Client: The target is a protein-serine/threonine phosphatase from Lophotrochozoa.

Target sequence: MDLNMFSQIAHITEHLFLSSAGAVKSDRIRNLGITNVINCTLEIPNLQLSGVECIQIHVEDAPHARLGIYFDRCADKIHQVSQKGGRTLVHCMAGVSRSASLCIAYMMKYQRLTLKQAYEHVKKRRPVIRPNTGFWRQLIEFERRLFGRTTVKMISSSIGPIPDVYKEETRNMEPPMKSHVCMQEACIIS

Starting minibinder sequence: EPIKMLTPEQIDEFFRLADEDDKKKARYILRKAAEADPNDPDAMRQARAGMRFLHRELESLRQ

Predicted structure:
Amino acid sequence: MDLNMFSQIAHITEHLFLSSAGAVKSDRIRNLGITNVINCTLEIPNLQLSGVECIQIHVEDAPHARLGIYFDRCADKIHQVSQKGGRTLVHCMAGVSRSASLCIAYMMKYQRLTLKQAYEHVKKRRPVIRPNTGFWRQLIEFERRLFGRTTVKMISSSIGPIPDVYKEETRNMEPPMKSHVCMQEACIIS
Amino acid sequence: EPIKMLTPEQIDEFFRLADEDDKKKARYILRKAAEADPNDPDAMRQARAGMRFLHRELESLRQ
């Protein structure tokens, strides 16, 4: 078994894939029939491969970075590609925050999932995702704009605000100690 | 904070072990780190992030 879950390319839908930058290799892209790449990094060059369109979104993985201004554009692109029979890979450095957030936004807009449902769908397929708290605020606002309601809220924790879904994940882990220690694992992402 | 560069020996090792896709990433990242203006905070952040990626990829390649 490949114990490095970061090296895998996650199959989010039949036409949408999510990965780290290290997983972006020409032979893998060809084998998956990927025709479009959304590169959510400043630091990694676009893949140069015949028949593959690459666009780059210059956004840092930081809570104050404005990723949300790209949610509609990227979701629309993913959808348009799928309607033409193509497939899209979305990646960032580790495939856990920037690119994960864009995939979640797509799932809300075009698969009509609530934010909670979209997160759970992507998390099941790539368990290492953990968007930063700023991207969560932007996703919550995007849900409000799309549906007029929200399904995830920011709650207090020992490390500051976190989304409530992180508390549920902590509770599902095997608990060597009760309660307080489980909340602390939510700290490592933001 | 300063950019943590690979040593010449580490660069040689990277290019010996890496496939062509990783070499292309490394050439770009090394160039950006060399070009980074210390007075440009965005360029410095990009360079640091790129070099962290190369350090991690080298460790992965060694396995």
């Amino acid at each position: 078994m490949d114990l490095n879950m970061f090296s895998q390319i996650a199959h989010i839908t039949e036409h949408l894939f999510l990965s780290s930058a290290g997983a972006v290799k020409s032979d893998r892209i060809r084998n998956l029939g990927i025709t479009n790449v959304i590169n959510c990094t400043l630091e990694i060059p676009n893949l140069q491969l015949s028949g593959v369109e690459c666009i780059q979104i210059h956004v840092e993985d930081a809570p104050h970075a404005r990723l949300g201004i790209y949610f509609d554009r990227c979701a629309d692109k993913i959808h348009q590609v799928s309607q033409k029979g193509g497939r899209t890979l979305v990646h960032c450095m580790a495939g856990v925050s920037r690119s994960a957030s864009l995939c979640i936004a797509y799932m809300m807009k075009y698969q009509r999932l609530t934010l909670k449902q979209a997160y759970e769908h992507v998390k099941k397929r790539r368990p290492v995702i953990r968007p930063n708290t700023g991207f969560w605020r932007q996703l919550i606002e995007f849900e409000r704009r799309l549906f007029g309601r929200t399904t995830v809220k920011m709650i207090s924790s020992s490390i500051g605000p976190i989304p409530d879904v992180y508390k549920e994940e902590t509770r599902n882990m095997e608990p060597p100690m009760k309660s307080h220690v489980c909340m602390q694992e939510a700290c490592i992402i933001s | 904070e300063p950019i943590k560069m690979l040593t010449p020996e580490q660069i040689d090792e990277f290019f010996r072990l890496a496939d062509e896709d990783d070499k292309k990433k490394a050439r770009y990242i090394l160039r950006k780190a060399a070009e980074a203006d210390p007075n440009d905070p965005d360029a410095m952040r990009q360079a640091r992030a790129g070099m962290r990626f190369l350090h991690r990829e080298l460790e992965s390649l060694r396995q």

Consultant: All structures and binding effects discussed here are computed predictions, not measurements.

Client: With the starting design as the reference, the first mutant swaps binder phenylalanine 53 to arginine. Phe53, in helix 3, rests against target Ala21, Gly22, Ile44 and Met93. Does that help or hurt?

Consultant: It hurts predicted binding badly. No reliable bound structure emerges, probably because this largely nonpolar patch accommodates a charge poorly.

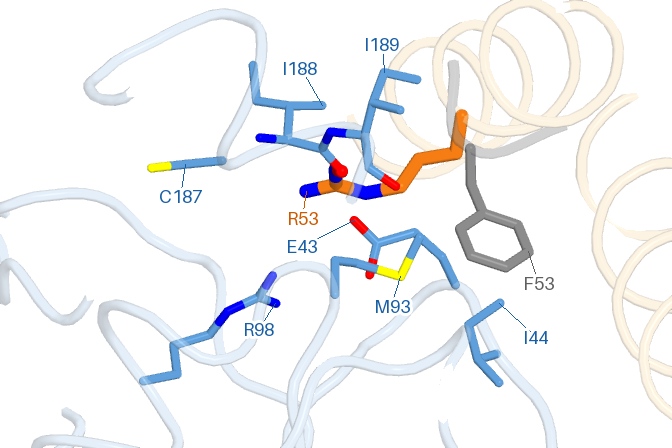
Phenylalanine 53 to arginine, with the old side chain gray, the new one orange and target residues, including Ile44 and Met93, blue. Here and below, any dashes link polar atoms that lie close in one sampled model; the discussion ignores those that don't recur across predictions.

Client: Binder Tyr28, in helix 2, lies against target Glu43 and Pro45. What does tyrosine 28 to phenylalanine do to affinity?

Consultant: It leaves predicted affinity about the same, so Tyr28 stays. Phenylalanine keeps both contacts, suggesting the hydroxyl contributes little.

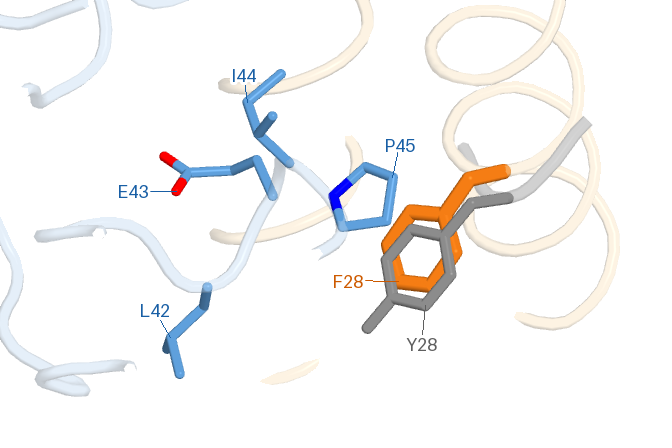
Tyrosine 28 to phenylalanine, with target Glu43 and Pro45.

Client: Binder Asp21, in helix 2, touches target Lys25 and hydrogen-bonds to target Ser26, both backbone and side chain. True or false: aspartate 21 to isoleucine would favor binding.

Consultant: False; it is predicted to disfavor binding strongly. The binder's placement becomes uncertain, plausibly because isoleucine's side chain cannot form those hydrogen bonds.

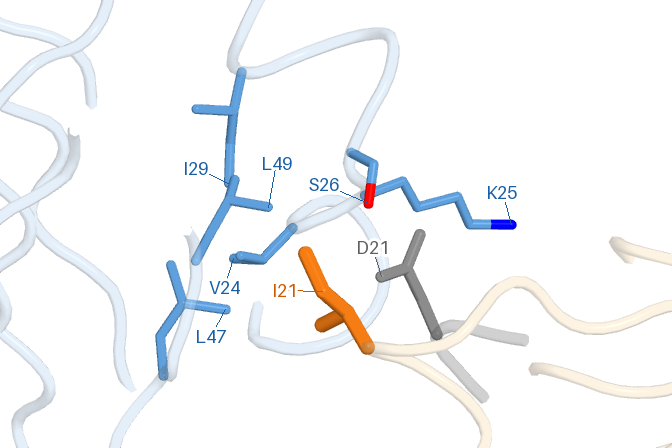
Aspartate 21 to isoleucine, with target Lys25 and Ser26.

Client: Back at the ring beside target Glu43 and Pro45, does tyrosine 28 to lysine compromise recognition?

Consultant: Yes, predicted recognition suffers severely, with no dependable pose. A possible attraction to Glu43 apparently cannot replace the ring's flat packing surface.

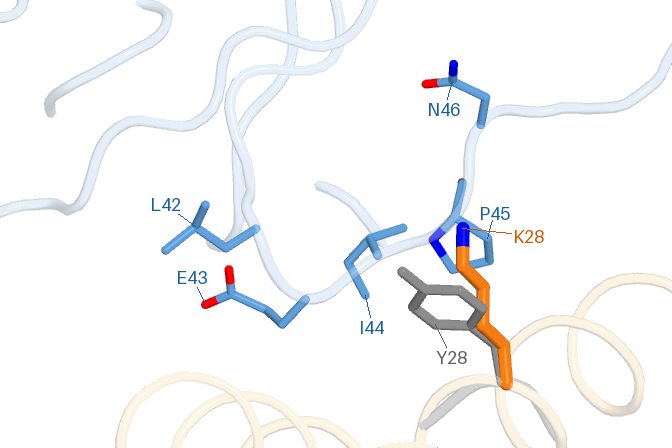
Tyrosine 28 to lysine, laid onto the reference's pose, with target Glu43, Ile44 and Pro45.

Client: Binder Ile29, in helix 2, only grazes target Glu43 and Ile44. Does isoleucine 29 to serine help or hurt?

Consultant: It hurts greatly in the predictions, leaving the bound arrangement unresolved. Such light contacts don't explain that; isoleucine may support the binder's own helix packing.

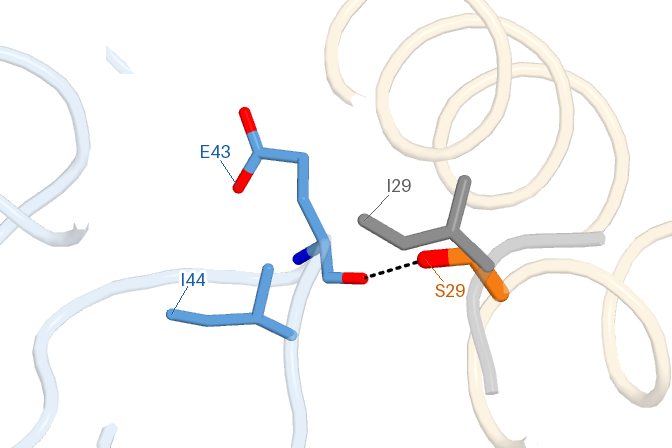
Isoleucine 29 to serine, with target Glu43 and Ile44.

Client: Binder Pro8, in helix 1, has no lasting contact with the target. How does proline 8 to arginine affect affinity?

Consultant: Computed affinity hardly moves, and Pro8 stays. Arginine finds no consistent partner either, so the position seems to lie outside the interface.

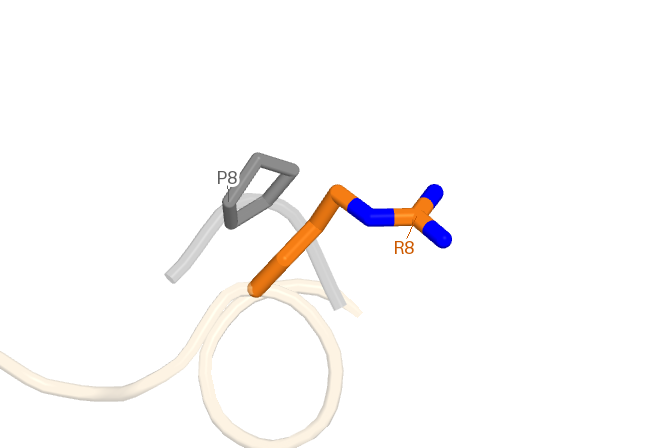
Proline 8 to arginine, with no target residue near enough to draw.

Client: Binder Ala49, in helix 3, sits against target Glu43. True or false: alanine 49 to serine would favor binding.

Consultant: True, as predicted, and this mutant becomes the reference. Serine keeps the contact and adds a hydrogen bond to Glu43, while binder Lys25 now packs against target Ile44. A small hydroxyl donor likely suits the carboxylate without crowding it.

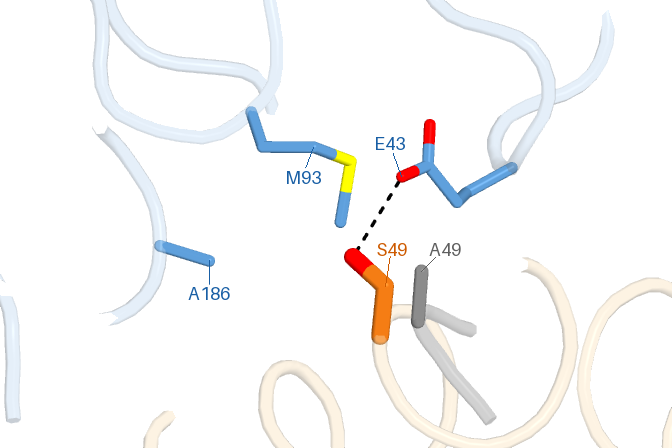
Alanine 49 to serine, with target Glu43 and Met93.

Client: Binder Arg56, in helix 3, just brushes target Ile189. Does arginine 56 to threonine compromise recognition?

Consultant: No, modelled recognition is essentially unaffected, and Arg56 stays. Threonine makes no persistent contact, and binder Arg45 stops packing against target Glu60; neither seems to matter much here.

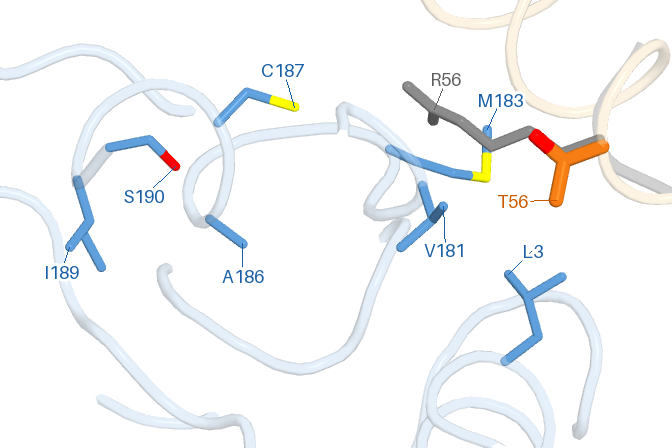
Arginine 56 to threonine, with target Leu3 and Ile189.

Client: Binder Glu57, also in helix 3, scarcely reaches target Gly22. Does glutamate 57 to arginine help or hurt?

Consultant: It hurts predicted binding sharply. Arginine puts a positive charge near target Lys25, making repulsion the likely cause. Binder Arg45 also loses its packing against target Glu60.

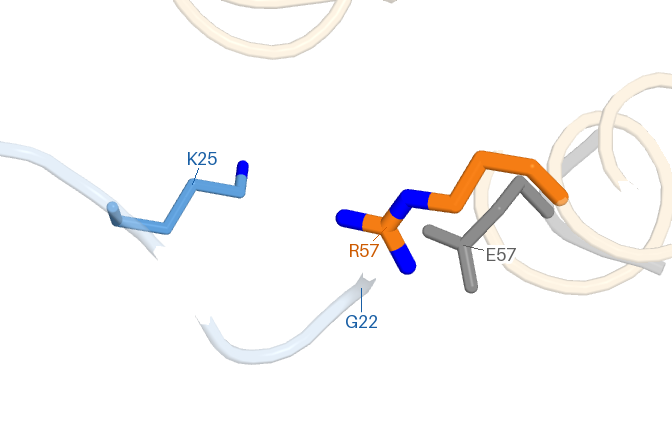
Glutamate 57 to arginine, with target Gly22 and Lys25.

Client: At that same spot by target Gly22, what does glutamate 57 to glutamine do to affinity?

Consultant: It leaves expected affinity about level, so the reference stands. Glutamine also skims Gly22, and binder Arg45 again loses its packing. Position 57 apparently needs no negative charge.

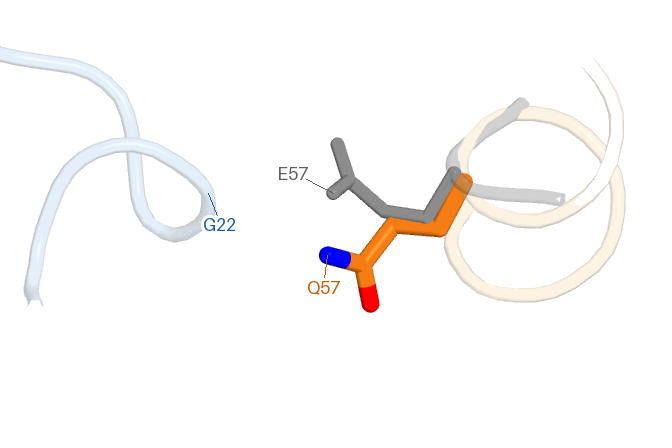
Glutamate 57 to glutamine, with target Gly22.

Client: True or false: glutamate 57 to histidine, again beside target Gly22, would favor binding.

Consultant: False; it is predicted to disfavor binding. Histidine settles against Gly22, but binder Asp21 loses its packing against target Ser26. Fitting the ring may disturb that part of the interface.

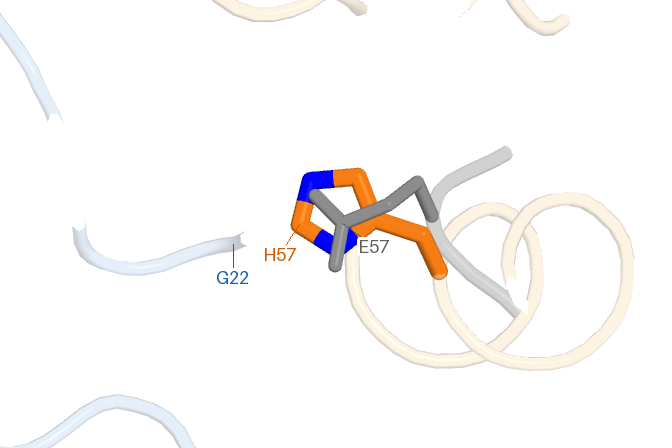
Glutamate 57 to histidine, with target Gly22.

Client: Does tyrosine 28 to glutamate, replacing the ring against target Glu43 and Pro45, compromise recognition?

Consultant: Yes, predicted recognition is compromised. Glutamate keeps only the Pro45 contact. Binder Lys32 gains a hydrogen bond to target Leu42's backbone, but binder Gln46 loses its own, and binder Gln46 and Ser49 stop packing against Glu43. Losing the ring probably costs here too, perhaps alongside repulsion from Glu43.

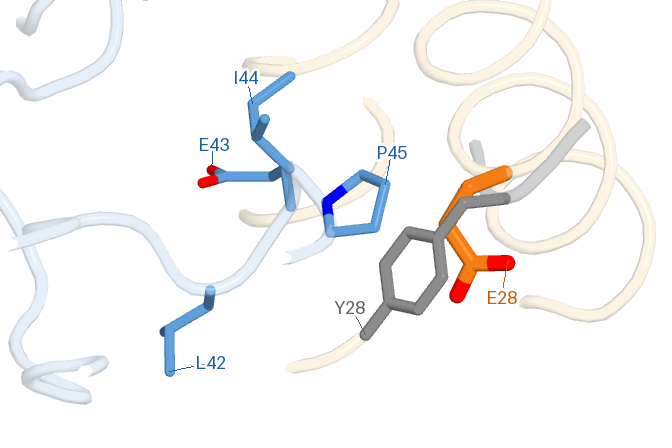
Tyrosine 28 to glutamate, with target Leu42, Glu43 and Pro45.

Client: Binder Asp19, in a loop, forms a salt bridge with target Lys25. Does aspartate 19 to leucine help or hurt?

Consultant: It hurts computed binding heavily. Leucine holds no stable contact, and binder Arg45 loses its packing against target Glu60. That also happens in harmless swaps, so the missing salt bridge is the likelier cause.

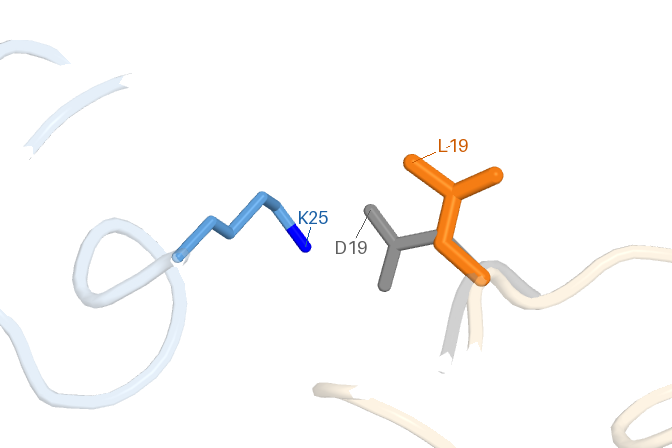
Aspartate 19 to leucine, with target Lys25.

Client: Binder Gly50, in helix 3, lightly touches target Glu43. What does glycine 50 to tyrosine do to affinity?

Consultant: It reduces predicted affinity drastically, and no trustworthy complex emerges. There is probably no room for a large ring.

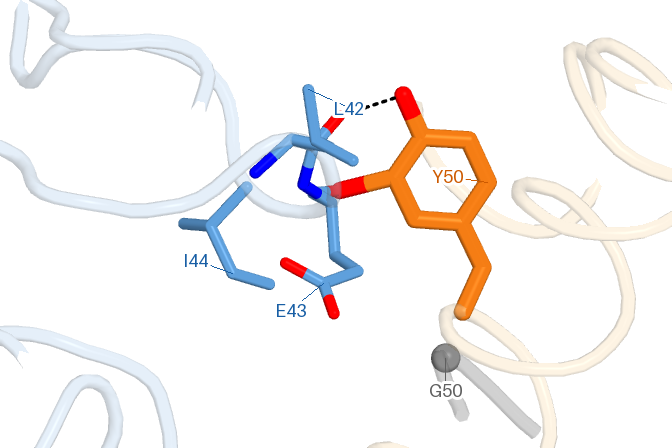
Glycine 50 to tyrosine, with target Leu42, Glu43 and Ile44.

Client: Binder Asp42, in helix 3, sits near target Glu60, which is also negative. True or false: aspartate 42 to alanine would favor binding.

Consultant: True in the predictions, so Ala42 joins Ser49 in the reference. Alanine hardly contacts Glu60, binder Tyr28 gains packing against target Ile44, and binder Arg45 loses its packing against Glu60. Relief of charge repulsion is the likely benefit.

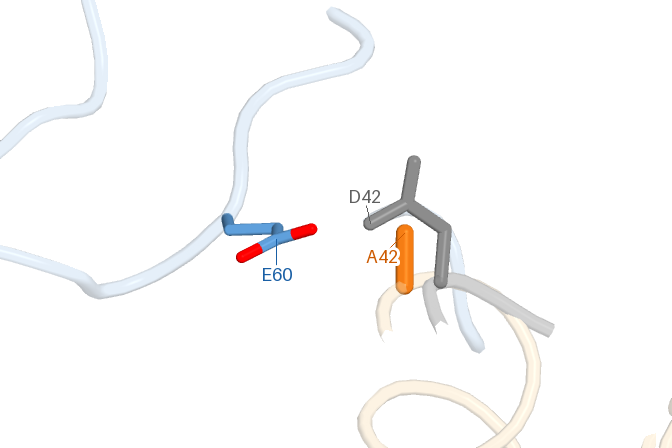
Aspartate 42 to alanine, with target Glu60.

Client: In this reference, binder Glu57 still only grazes target Gly22. Does glutamate 57 to leucine compromise recognition?

Consultant: No, predicted recognition improves, and the swap is kept. Leucine packs against target Phe6, as binder Phe53, Arg56 and Ser60 now do too. A nonpolar side chain seems to recruit that ring where the polar and charged alternatives do not.

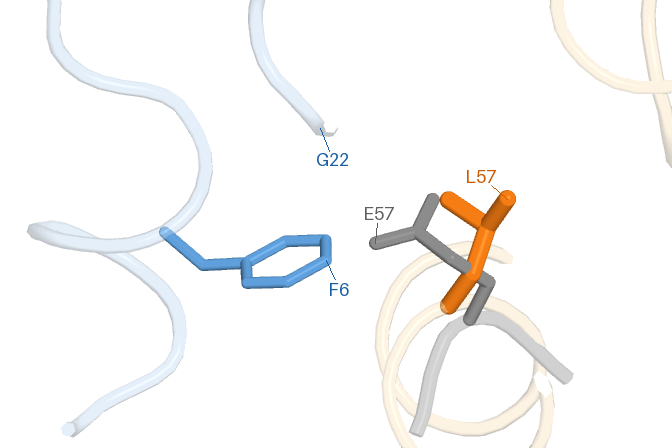
Glutamate 57 to leucine, with target Phe6 and Gly22.

Client: Which design ranks best overall?

Consultant: The one combining alanine 49 to serine, aspartate 42 to alanine and glutamate 57 to leucine. Its predicted binding is far better than the start's, and its interface is confidently modelled.

Final sequence: EPIKMLTPEQIDEFFRLADEDDKKKARYILRKAAEADPNDPAAMRQARSGMRFLHRLLESLRQ

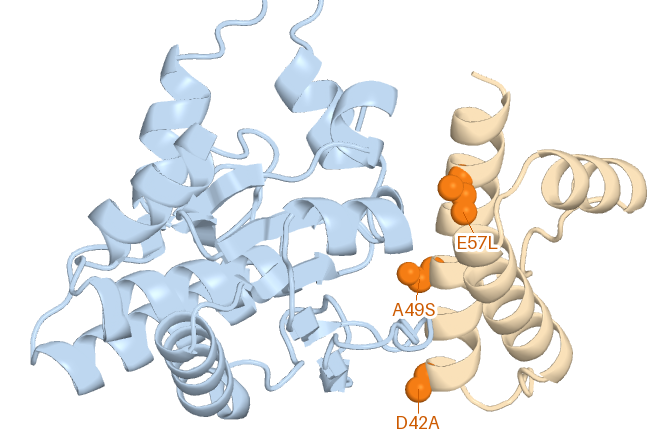
The final complex, with the target pale blue, the binder pale orange and side chains differing from the start as orange spheres.

Client: So what does this target want from a binder?

Consultant: The predictions favor acidic side chains around target Lys25 and Ser26: binder Asp19 and Asp22 for salt bridges, and Asp21 for hydrogen bonds. Along target Glu43, Ile44 and Pro45, they favor an aromatic ring at binder position 28, isoleucine at 29 and a small hydrogen-bond donor at 49. Nonpolar binder residues Phe53 and Leu57 cover target Phe6, with Phe53 also reaching target Ala21, Gly22 and Met93.

Binder Lys25 and Gln46 add hydrogen bonds to the target's backbone, and binder Arg45 pairs with target Glu60, though no swap tests these three or Asp22. Binder Arg56 reaches the target's N-terminus in the final design, where its value is also untested.

The predictions argue against negative charge at binder position 42, arginine or histidine at 57, charged replacements for the rings at 28 and 53, nonpolar replacements at 19 and 21, serine at 29, and a bulky side chain at 50.